This review covers a 63-residue minibinder against an archaeal adenylate kinase, an enzyme that interconverts ATP, ADP and AMP. Every structure and every verdict on binding here is computed; nothing has been measured.

Target, adenylate kinase: MSASTLLMGLVIAVVGMPGCGKGELAKVVADAGYPVYSMGDMIRAEVERRGIEGDPHVFGRVAQEMRDEFGYGVLATKLVPEVEKSLSTNPIVLIEGMRGVDEQEVFVQAWKSNFQVVAIEAAADIRFDRITQRGRAEDGNRNSFDIRDQRESGWGVEKLISGAEHHLTNESGLEEFQNVAKNWLESVFPVH

Starting binder: MESPAEILRRFEELRRLAEERGSPDKSDIDDYFDLFAEDPEGLDLEFLRSLVEAFRARIEAAQ

Predicted starting complex, target first:
């Protein structure tokens, strides 16, 4: 099924290390009335479609099987037609959960200049405090956080951040970041 | 002590709760769930348990 000649909208993928505020940006976009797609939801949907449930490791196995069969851009490839359906009635669509350059390449091929990336940046100390709700963190939790943070970088998220068209910093309070996000959204799609 | 399977199920429950509540934490929950599901031996189970507790507390406190 092909999208016709009406791909006039903007597709934006949000990227950032855990705890940076991707969900806060997604909420601002959703509250403005625009669709938000999660790539993680696609693995759940595929598991349901296969009729497999109750297996605690099934998501990882399904994801790896899809990558083995269709390549590391497989989730992006499957998401393109869903986003194109939304673009017929929405001028902006946000994608969350993009983690690698292979996925980015699929989206760039599909939408060219109509695909952009917004990176949300925050220092690791700040992100750690947010995720662990400072005061509940144990001494060992920071080391485990750093190990996972390094693995996320190894998956290519840092490359996505460095190449992003837009950069938002989230190192202050929630209200300040919500205003930054709203101002950014108005800058990329002025209401006229 | 909770097994990896039990912690993964708690992450699945947490993802559903975050979605139902419209929580901004859903994105981070998804990130850690996917990383754990794809490499369950590579993560510290005590850290994951603490994350589940912290995320749940934060989602509940938002209401």
């Amino acid at each position: 099924m092909s999208a016709s000649t009406l791909l006039m909208g903007l597709v934006i993928a949000v990227v950032g290390m855990p705890g940076c505020g991707k969900g806060e940006l997604a909420k601002v976009v959703a509250d403005a009335g625009y669709p938000v797609y999660s790539m993680g939801d696609m693995i759940r949907a595929e598991v349901e479609r296969r009729g497999i449930e109750g297996d605690p490791h099934v998501f990882g196995r399904v994801a790896q099987e899809m990558r083995d069969e269709f390549g590391y851009g497989v989730l992006a490839t499957k998401l393109v037609p869903e986003v194109e359906k939304s673009l017929s009635t929405n001028p902006i669509v946000l994608i969350e959960g993009m983690r690698g350059v292979d996925e980015q390449e699929v989206f760039v091929q599909a939408w060219k200049s109509n695909f952009q990336v917004v990176a949300i940046e925050a220092a690791a100390d700040i992100r750690f405090d947010r995720i662990t709700q400072r005061g509940r963190a144990e001494d060992g939790n920071r080391n485990s956080f750093d190990i996972r943070d390094q693995r996320e970088s190894g998956w290519g998220v840092e490359k996505l951040i460095s190449g992003a068209e837009h950069h938002l910093t989230n190192e202050s309070g929630l209200e300040e970041f919500q205003n930054v996000a709203k101002n950014w959204l108005e800058s990329v799609f002025p209401v006229h | 002590m909770e097994s990896p399977a039990e912690i993964l199920r708690r992450f699945e429950e947490l993802r559903r709760l975050a979605e139902e509540r419209g929580s901004p934490d859903k994105s981070d929950i998804d990130d850690y769930f996917d990383l754990f599901a794809e490499d369950p031996e590579g993560l510290d189970l005590e850290f994951l348990r603490s994350l589940v507790e912290a995320f749940r507390a934060r989602i509940e406190a938002a209401q």

The starting binder has three helices. Helix 1 lies along one edge, where A5 and L8 pack on the target's P56 and E12 packs on F59. Helix 2 runs through the middle. Its S27 and D28 engage K22, Y32 packs on P18, I131 and R148, D34 pairs with R99, and E38 pairs with R67. After a loop in which D39 pairs with R151, helix 3 adds F47 against N141, S144 and F145, and L51 against I131. The target surface is rich in arginine and lysine, with an acidic spot at D41 that sits close to the binder's own E19 and D30. This design is the first baseline.

Mutant 1: G22S with D30E

Relative to the baseline, G22S plus D30E probably binds about the same. G22, in the loop before helix 2, only grazes the target's K27, and S22 makes no steady contact. On helix 2, D30 sits near D41, an unfavorable pairing of like charges. E30 stays near D41 but also packs on R44 and forms a salt bridge with it, probably because glutamate is longer. Why that new bridge brings no predicted gain is not clear from the contacts. The baseline keeps G22 and D30.

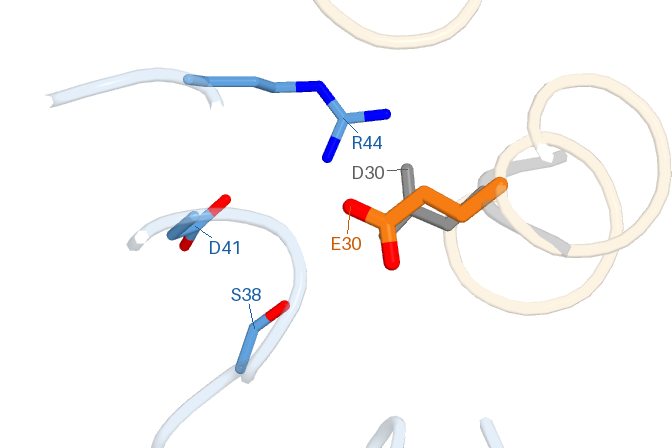
D30E beside the target's S38, D41 and R44, with the old side chain in gray, the new one in orange and the target's residues in blue. Throughout, dashed lines are the polar contacts of just the one model drawn; a bond that most other predictions lack is treated as absent in the text.

Mutant 2: F33Y with D34E

It is F33Y plus D34E that is being evaluated, and the resulting binder is predicted to be a tighter binder than the baseline. Both positions are on helix 2. F33 packs on the target's F59, and Y33 still does. D34 packs on R99 and forms a salt bridge with it; E34 pairs with R44 instead and packs on F59. The longer acid may help by reaching a different arginine, but the two substitutions arrive together and neither can take the credit. Elsewhere, the like-charge contacts of E19 and D30 with D41 disappear, as does K26's salt bridge to D41. Y33 and E34 carry forward into the new baseline.

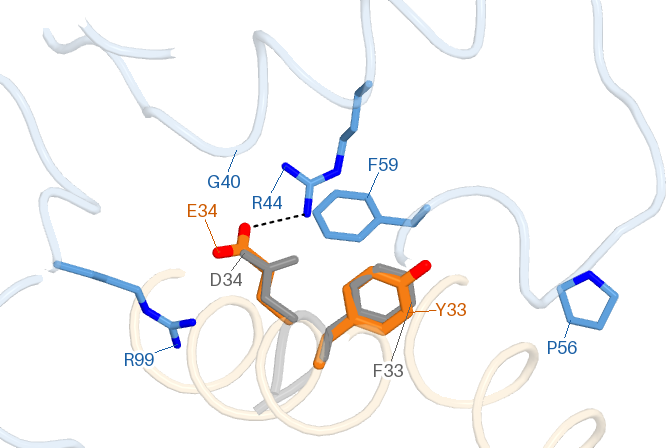
F33Y and D34E beside the target's G40, R44, P56, F59 and R99.

Mutant 3: Y32F with F47Y

The Y32F plus F47Y variant shows poorer predicted binding. Y32, on helix 2, packs on the target's P18, I131 and R148, and F32 packs on the same three. F47, on helix 3, packs on N141, S144 and F145, and so does Y47. The changes appear elsewhere: E38 no longer packs on A63, and the backbone of G42 loses its hydrogen bond to R148. One substitution removes a hydroxyl and the other adds one, so a small polarity mismatch is possible at either site. The baseline stands.

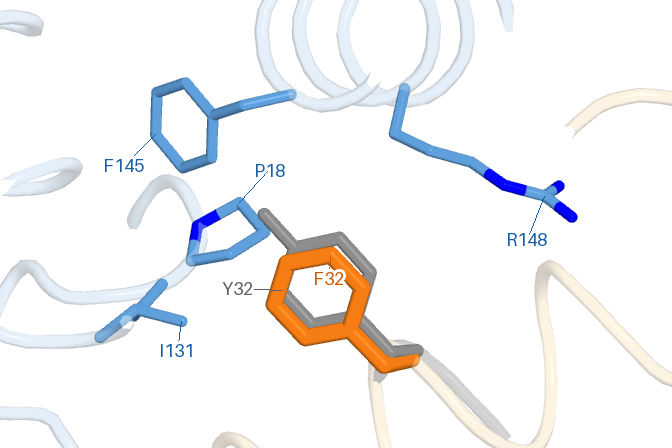
Y32F beside the target's P18, I131, F145 and R148.

Mutant 4: Y32F with A54I

The binder is changed by Y32F and A54I. What follows for predicted binding is a large impairment. In the baseline, Y32 packs on the target's P18, I131 and R148, while A54, on helix 3, packs on Q133. The model finds no reliable placement for the altered binder, so there are no new contacts to compare. Isoleucine is much bulkier than alanine and may crowd the spot near Q133, though Y32F could contribute too. Neither substitution is kept.

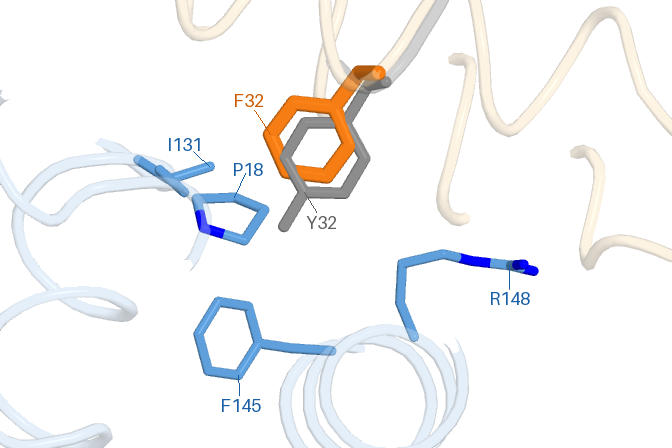
Y32F, laid onto the baseline's pose, beside the target's P18, I131, F145 and R148.

Mutant 5: Y32F with R49Q

Flag on Y32F plus R49Q: possible affinity loss, and a large one by prediction. Y32 has the packing role already described, whereas R49, on helix 3, has no steady contact with the target. Again the modelled complex is too uncertain to show what F32 or Q49 would touch. R49's lack of contact offers no explanation, and the effect of Y32F is not isolated. The baseline is unchanged.

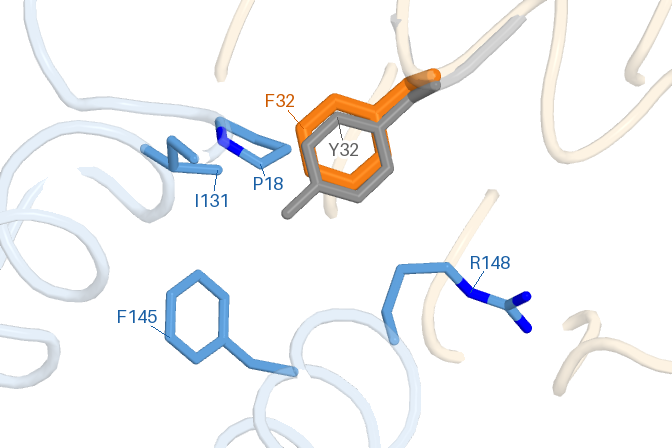
Y32F from this mutant, laid onto the baseline's pose, near the target's P18, I131, F145 and R148.

Mutant 6: Y32F with D39L

Relative to the baseline, Y32F plus D39L probably binds far worse. D39 sits in the loop after helix 2 and forms a salt bridge with the target's R151; Y32 packs on P18, I131 and R148. No trustworthy pose emerges for the mutant. Leucine has no charge to offer R151, which may explain part of the loss, but Y32F changes at the same time. D39 and Y32 both stay.

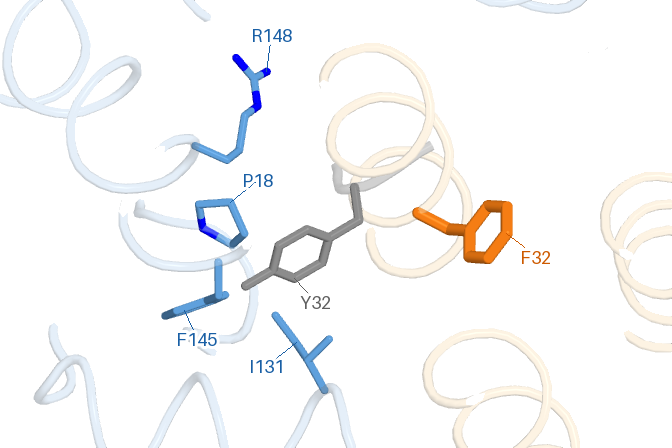
Y32F, in the mutant that also carries D39L, with the target's P18, I131, F145 and R148.

Mutant 7: S27T with E38D

It is S27T plus E38D that is being evaluated, and the resulting binder is predicted to be a far looser binder than the baseline. Both residues are on helix 2. S27 packs on the target's K22 and hydrogen-bonds to E96; E38 packs on F59 and A63 and forms a salt bridge with R67. The model cannot place the mutant with confidence. Aspartate keeps the charge but is shorter, so it may fail to reach R67. The extra methyl of T27 could also matter, and the pair cannot be separated. The baseline keeps S27 and E38.

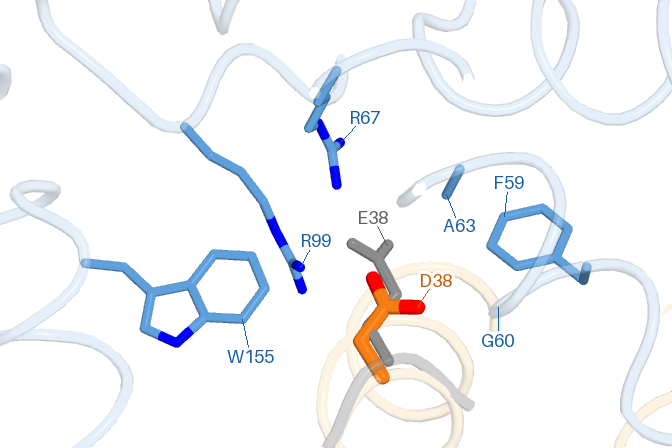
E38D, laid onto the baseline's pose, beside the target's F59, G60, A63, R67, R99 and W155.

Mutant 8: Y32F with E34R

The Y32F plus E34R variant shows much poorer predicted binding. E34, on helix 2, forms a salt bridge with the target's R44 and packs on F59, while Y32 keeps its packing role in the baseline. The mutant's position on the target is unresolved in the model. E34R puts a positive charge where the baseline faces an arginine, so repulsion is a plausible cause, with Y32F as a second possible contributor. Neither change is carried forward.

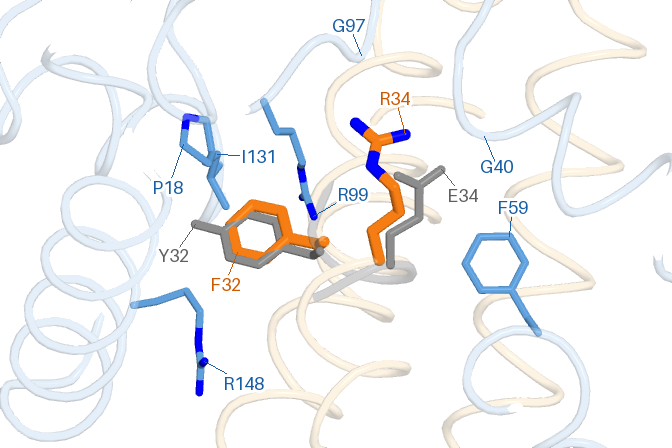
Y32F and E34R, laid onto the baseline's pose, beside the target's P18, G40, F59, G97, R99, I131 and R148.

Mutant 9: A5I with D28N

The binder is changed by A5I and D28N. What follows for predicted binding is a large impairment. A5, on helix 1, packs on the target's P56. D28, on helix 2, uses its side chain to hydrogen-bond to the backbone of G19, close to K22. No dependable pose is available for I5 or N28. Asparagine can still hydrogen-bond but lacks the negative charge that suits a neighboring lysine, which may matter here; the larger side chain at position 5 may matter as well. A5 and D28 remain.

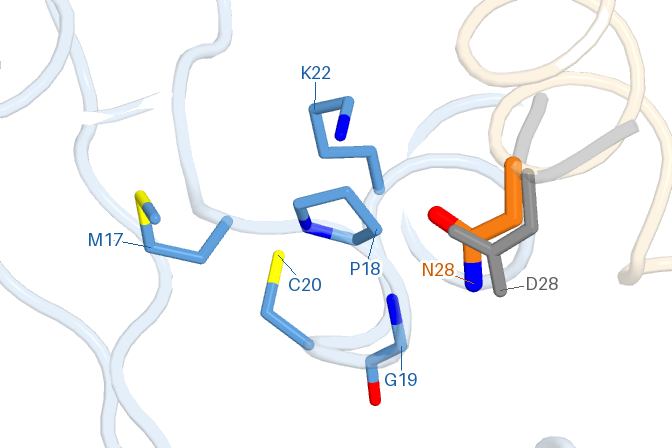
D28N, laid onto the baseline's pose, beside the target's M17, P18, G19, C20 and K22.

Mutant 10: R9F with P24V

Flag on R9F plus P24V: possible affinity loss, predicted to be large. R9, on helix 1, packs on the target's P56, and P24, on helix 2, packs on E24. F9 and V24 make no steady contact. The binder also shifts: D28 loses its hydrogen bond to the G19 backbone, Y32 leaves P18, and E34 loses R44, while K26 gains a salt bridge with D41. The contacts do not show which substitution drives the shift. The baseline stays as it is.

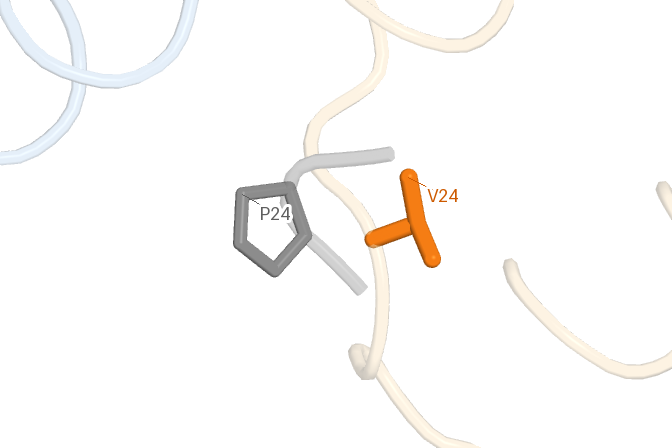
P24V, with the old binder laid onto the new pose and no target residue close enough to be drawn.

Mutant 11: E34D with A54V

Relative to the baseline, E34D plus A54V probably binds far worse. E34, on helix 2, pairs with the target's R44 and packs on F59; A54, on helix 3, packs on Q133. In the mutant the binder adopts a different pose, in which D34 pairs with R134 and R136 and V54 packs on M39 and G40. V54 is bulkier than alanine and may disfavor the original fit, but E34D changes too. E34 and A54 are retained.

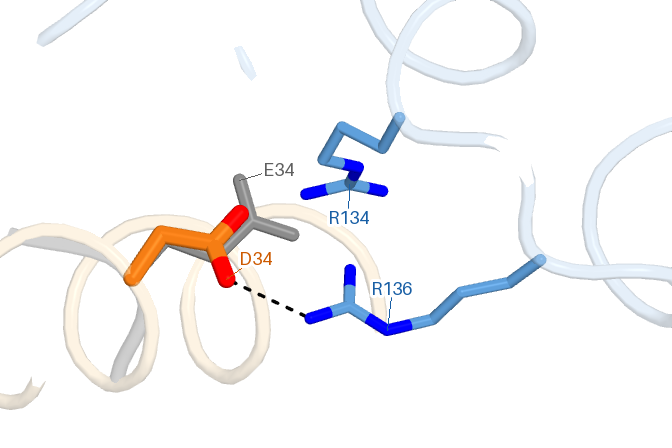
E34D, with the old binder laid onto the new pose, beside the target's R134 and R136.

Mutant 12: F47N with S50N

It is F47N plus S50N that is being evaluated, and the resulting binder is predicted to be a far looser binder than the baseline. On helix 3, F47 packs on the target's N141, S144 and F145, while S50 only grazes N141. N47 instead hydrogen-bonds to S144 and to the backbone of G140, and N50 hydrogen-bonds to N141. The likely cost is the lost aromatic surface at position 47, which the new polar contacts do not seem to repay. L8 also leaves H57, and Y32 leaves I131. F47 and S50 stay in the baseline.

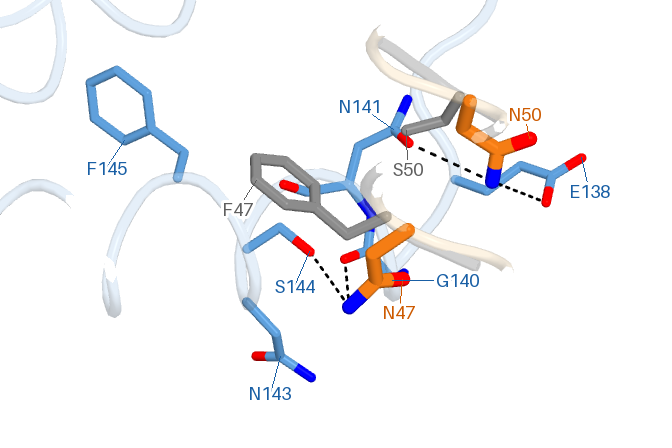
F47N and S50N beside the target's E138, G140, N141, N143, S144 and F145.

Mutant 13: R9Q with E38Y

The R9Q plus E38Y variant shows poorer predicted binding. R9 packs on the target's P56 from helix 1, and Q9 makes no steady contact. On helix 2, E38 packs on F59 and A63 and forms a salt bridge with R67; Y38 merely brushes G60, Q64 and W155. Tyrosine brings no negative charge for R67, a probable part of the loss, though R9Q is not ruled out. The baseline keeps R9 and E38.

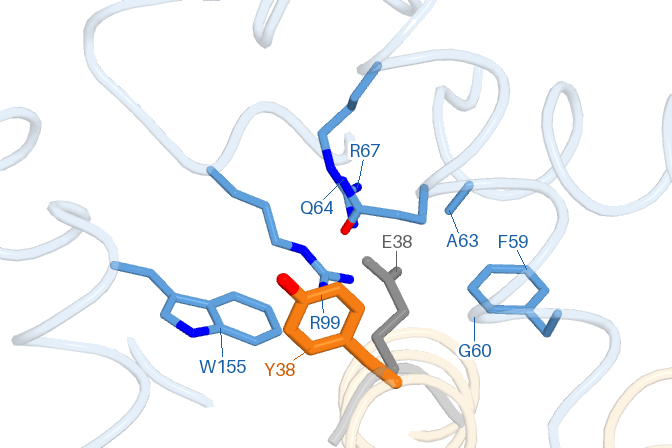
E38Y beside the target's F59, G60, A63, Q64, R67, R99 and W155.

Mutant 14: D30E with L35A

The binder is changed by D30E and L35A. What follows for predicted binding is enhancement. Both positions are on helix 2. D30 barely meets the target's S38 and R44; E30 hydrogen-bonds to S38 and forms a salt bridge with R44, despite lying near D41. L35 packs on R148, E152 and W155, while A35 keeps only R148. E34 gives up its own bridge to R44, so E30 appears to take over that role. D30E brought no gain alongside G22S, so its share here is uncertain, and L35A is not isolated either. E30 and A35 join the baseline.

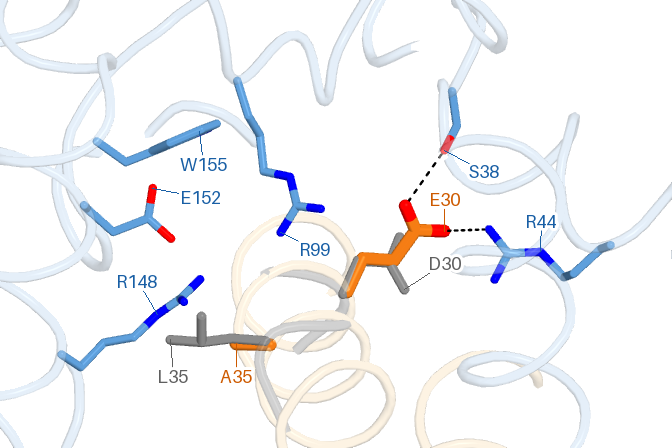
D30E and L35A beside the target's S38, R44, R99, R148, E152 and W155.

Mutant 15: A35Q with F47Y

Flag on A35Q plus F47Y: possible affinity loss, and a large one by prediction. A35, on helix 2, packs on the target's R148; Q35 packs on R148 and W155 and adds a hydrogen bond to R148. Y47, on helix 3, keeps F47's packing on N141, S144 and F145. Meanwhile A5 loses P56, D28 loses I131 and E38 loses A63. The local contacts look sound, so they do not explain the size of the drop. The baseline keeps A35 and F47.

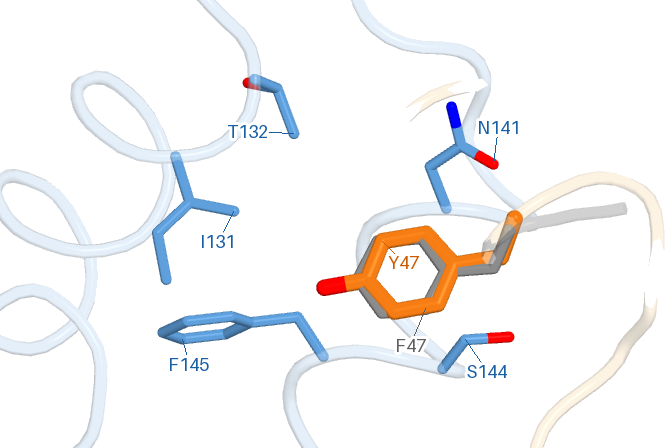
F47Y beside the target's I131, T132, N141, S144 and F145.

The best design

The overall best is the mutant with D30E and L35A added to F33Y and D34E. It is predicted to bind far better than the starting design, and its modelled interface is confident.

Final binder: MESPAEILRRFEELRRLAEERGSPDKSDIEDYYEAFAEDPEGLDLEFLRSLVEAFRARIEAAQ

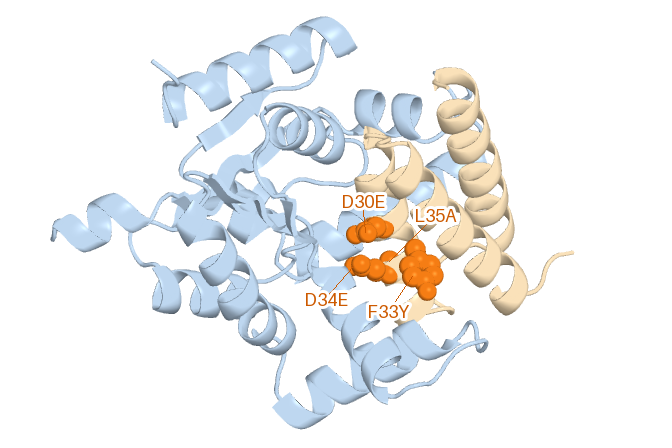
The whole final complex, with the target in pale blue, the binder in pale orange and the side chains that differ from the start as orange spheres.

What this target wants from a binder

The predictions favor an acidic helix 2 facing the target's basic residues. In the final model, D31 pairs with K22, E30 with R44, E38 with R67 and R99, and the loop residue D39 with R151. Position 38 seems to want glutamate: both the shorter aspartate and the uncharged tyrosine appear in losing pairs. Position 34 also favors glutamate, since arginine and aspartate each feature in large predicted losses, always with a partner. At position 30, glutamate reaches R44, but its benefit appears only alongside L35A.

The aromatic positions are Y32, Y33 and F47. F47 is best left as phenylalanine: asparagine gives up its packing, and tyrosine keeps the contacts yet sits in two losing pairs. Y32F is in five losing pairs, so keeping tyrosine is the cautious choice, though it is never tested alone. Small residues suit positions 35 and 54, where A35 meets R148 and A54 meets Q133; larger replacements at either site come with large predicted losses.

What to avoid is positive charge facing R44, loss of acids that pair with arginines, and added bulk at tight contacts. A new hydrogen bond is no guarantee of a gain, as N47 and Q35 show. Because every mutant carries two substitutions, single changes at positions 30, 32, 35 and 54 would be the most informative next tests.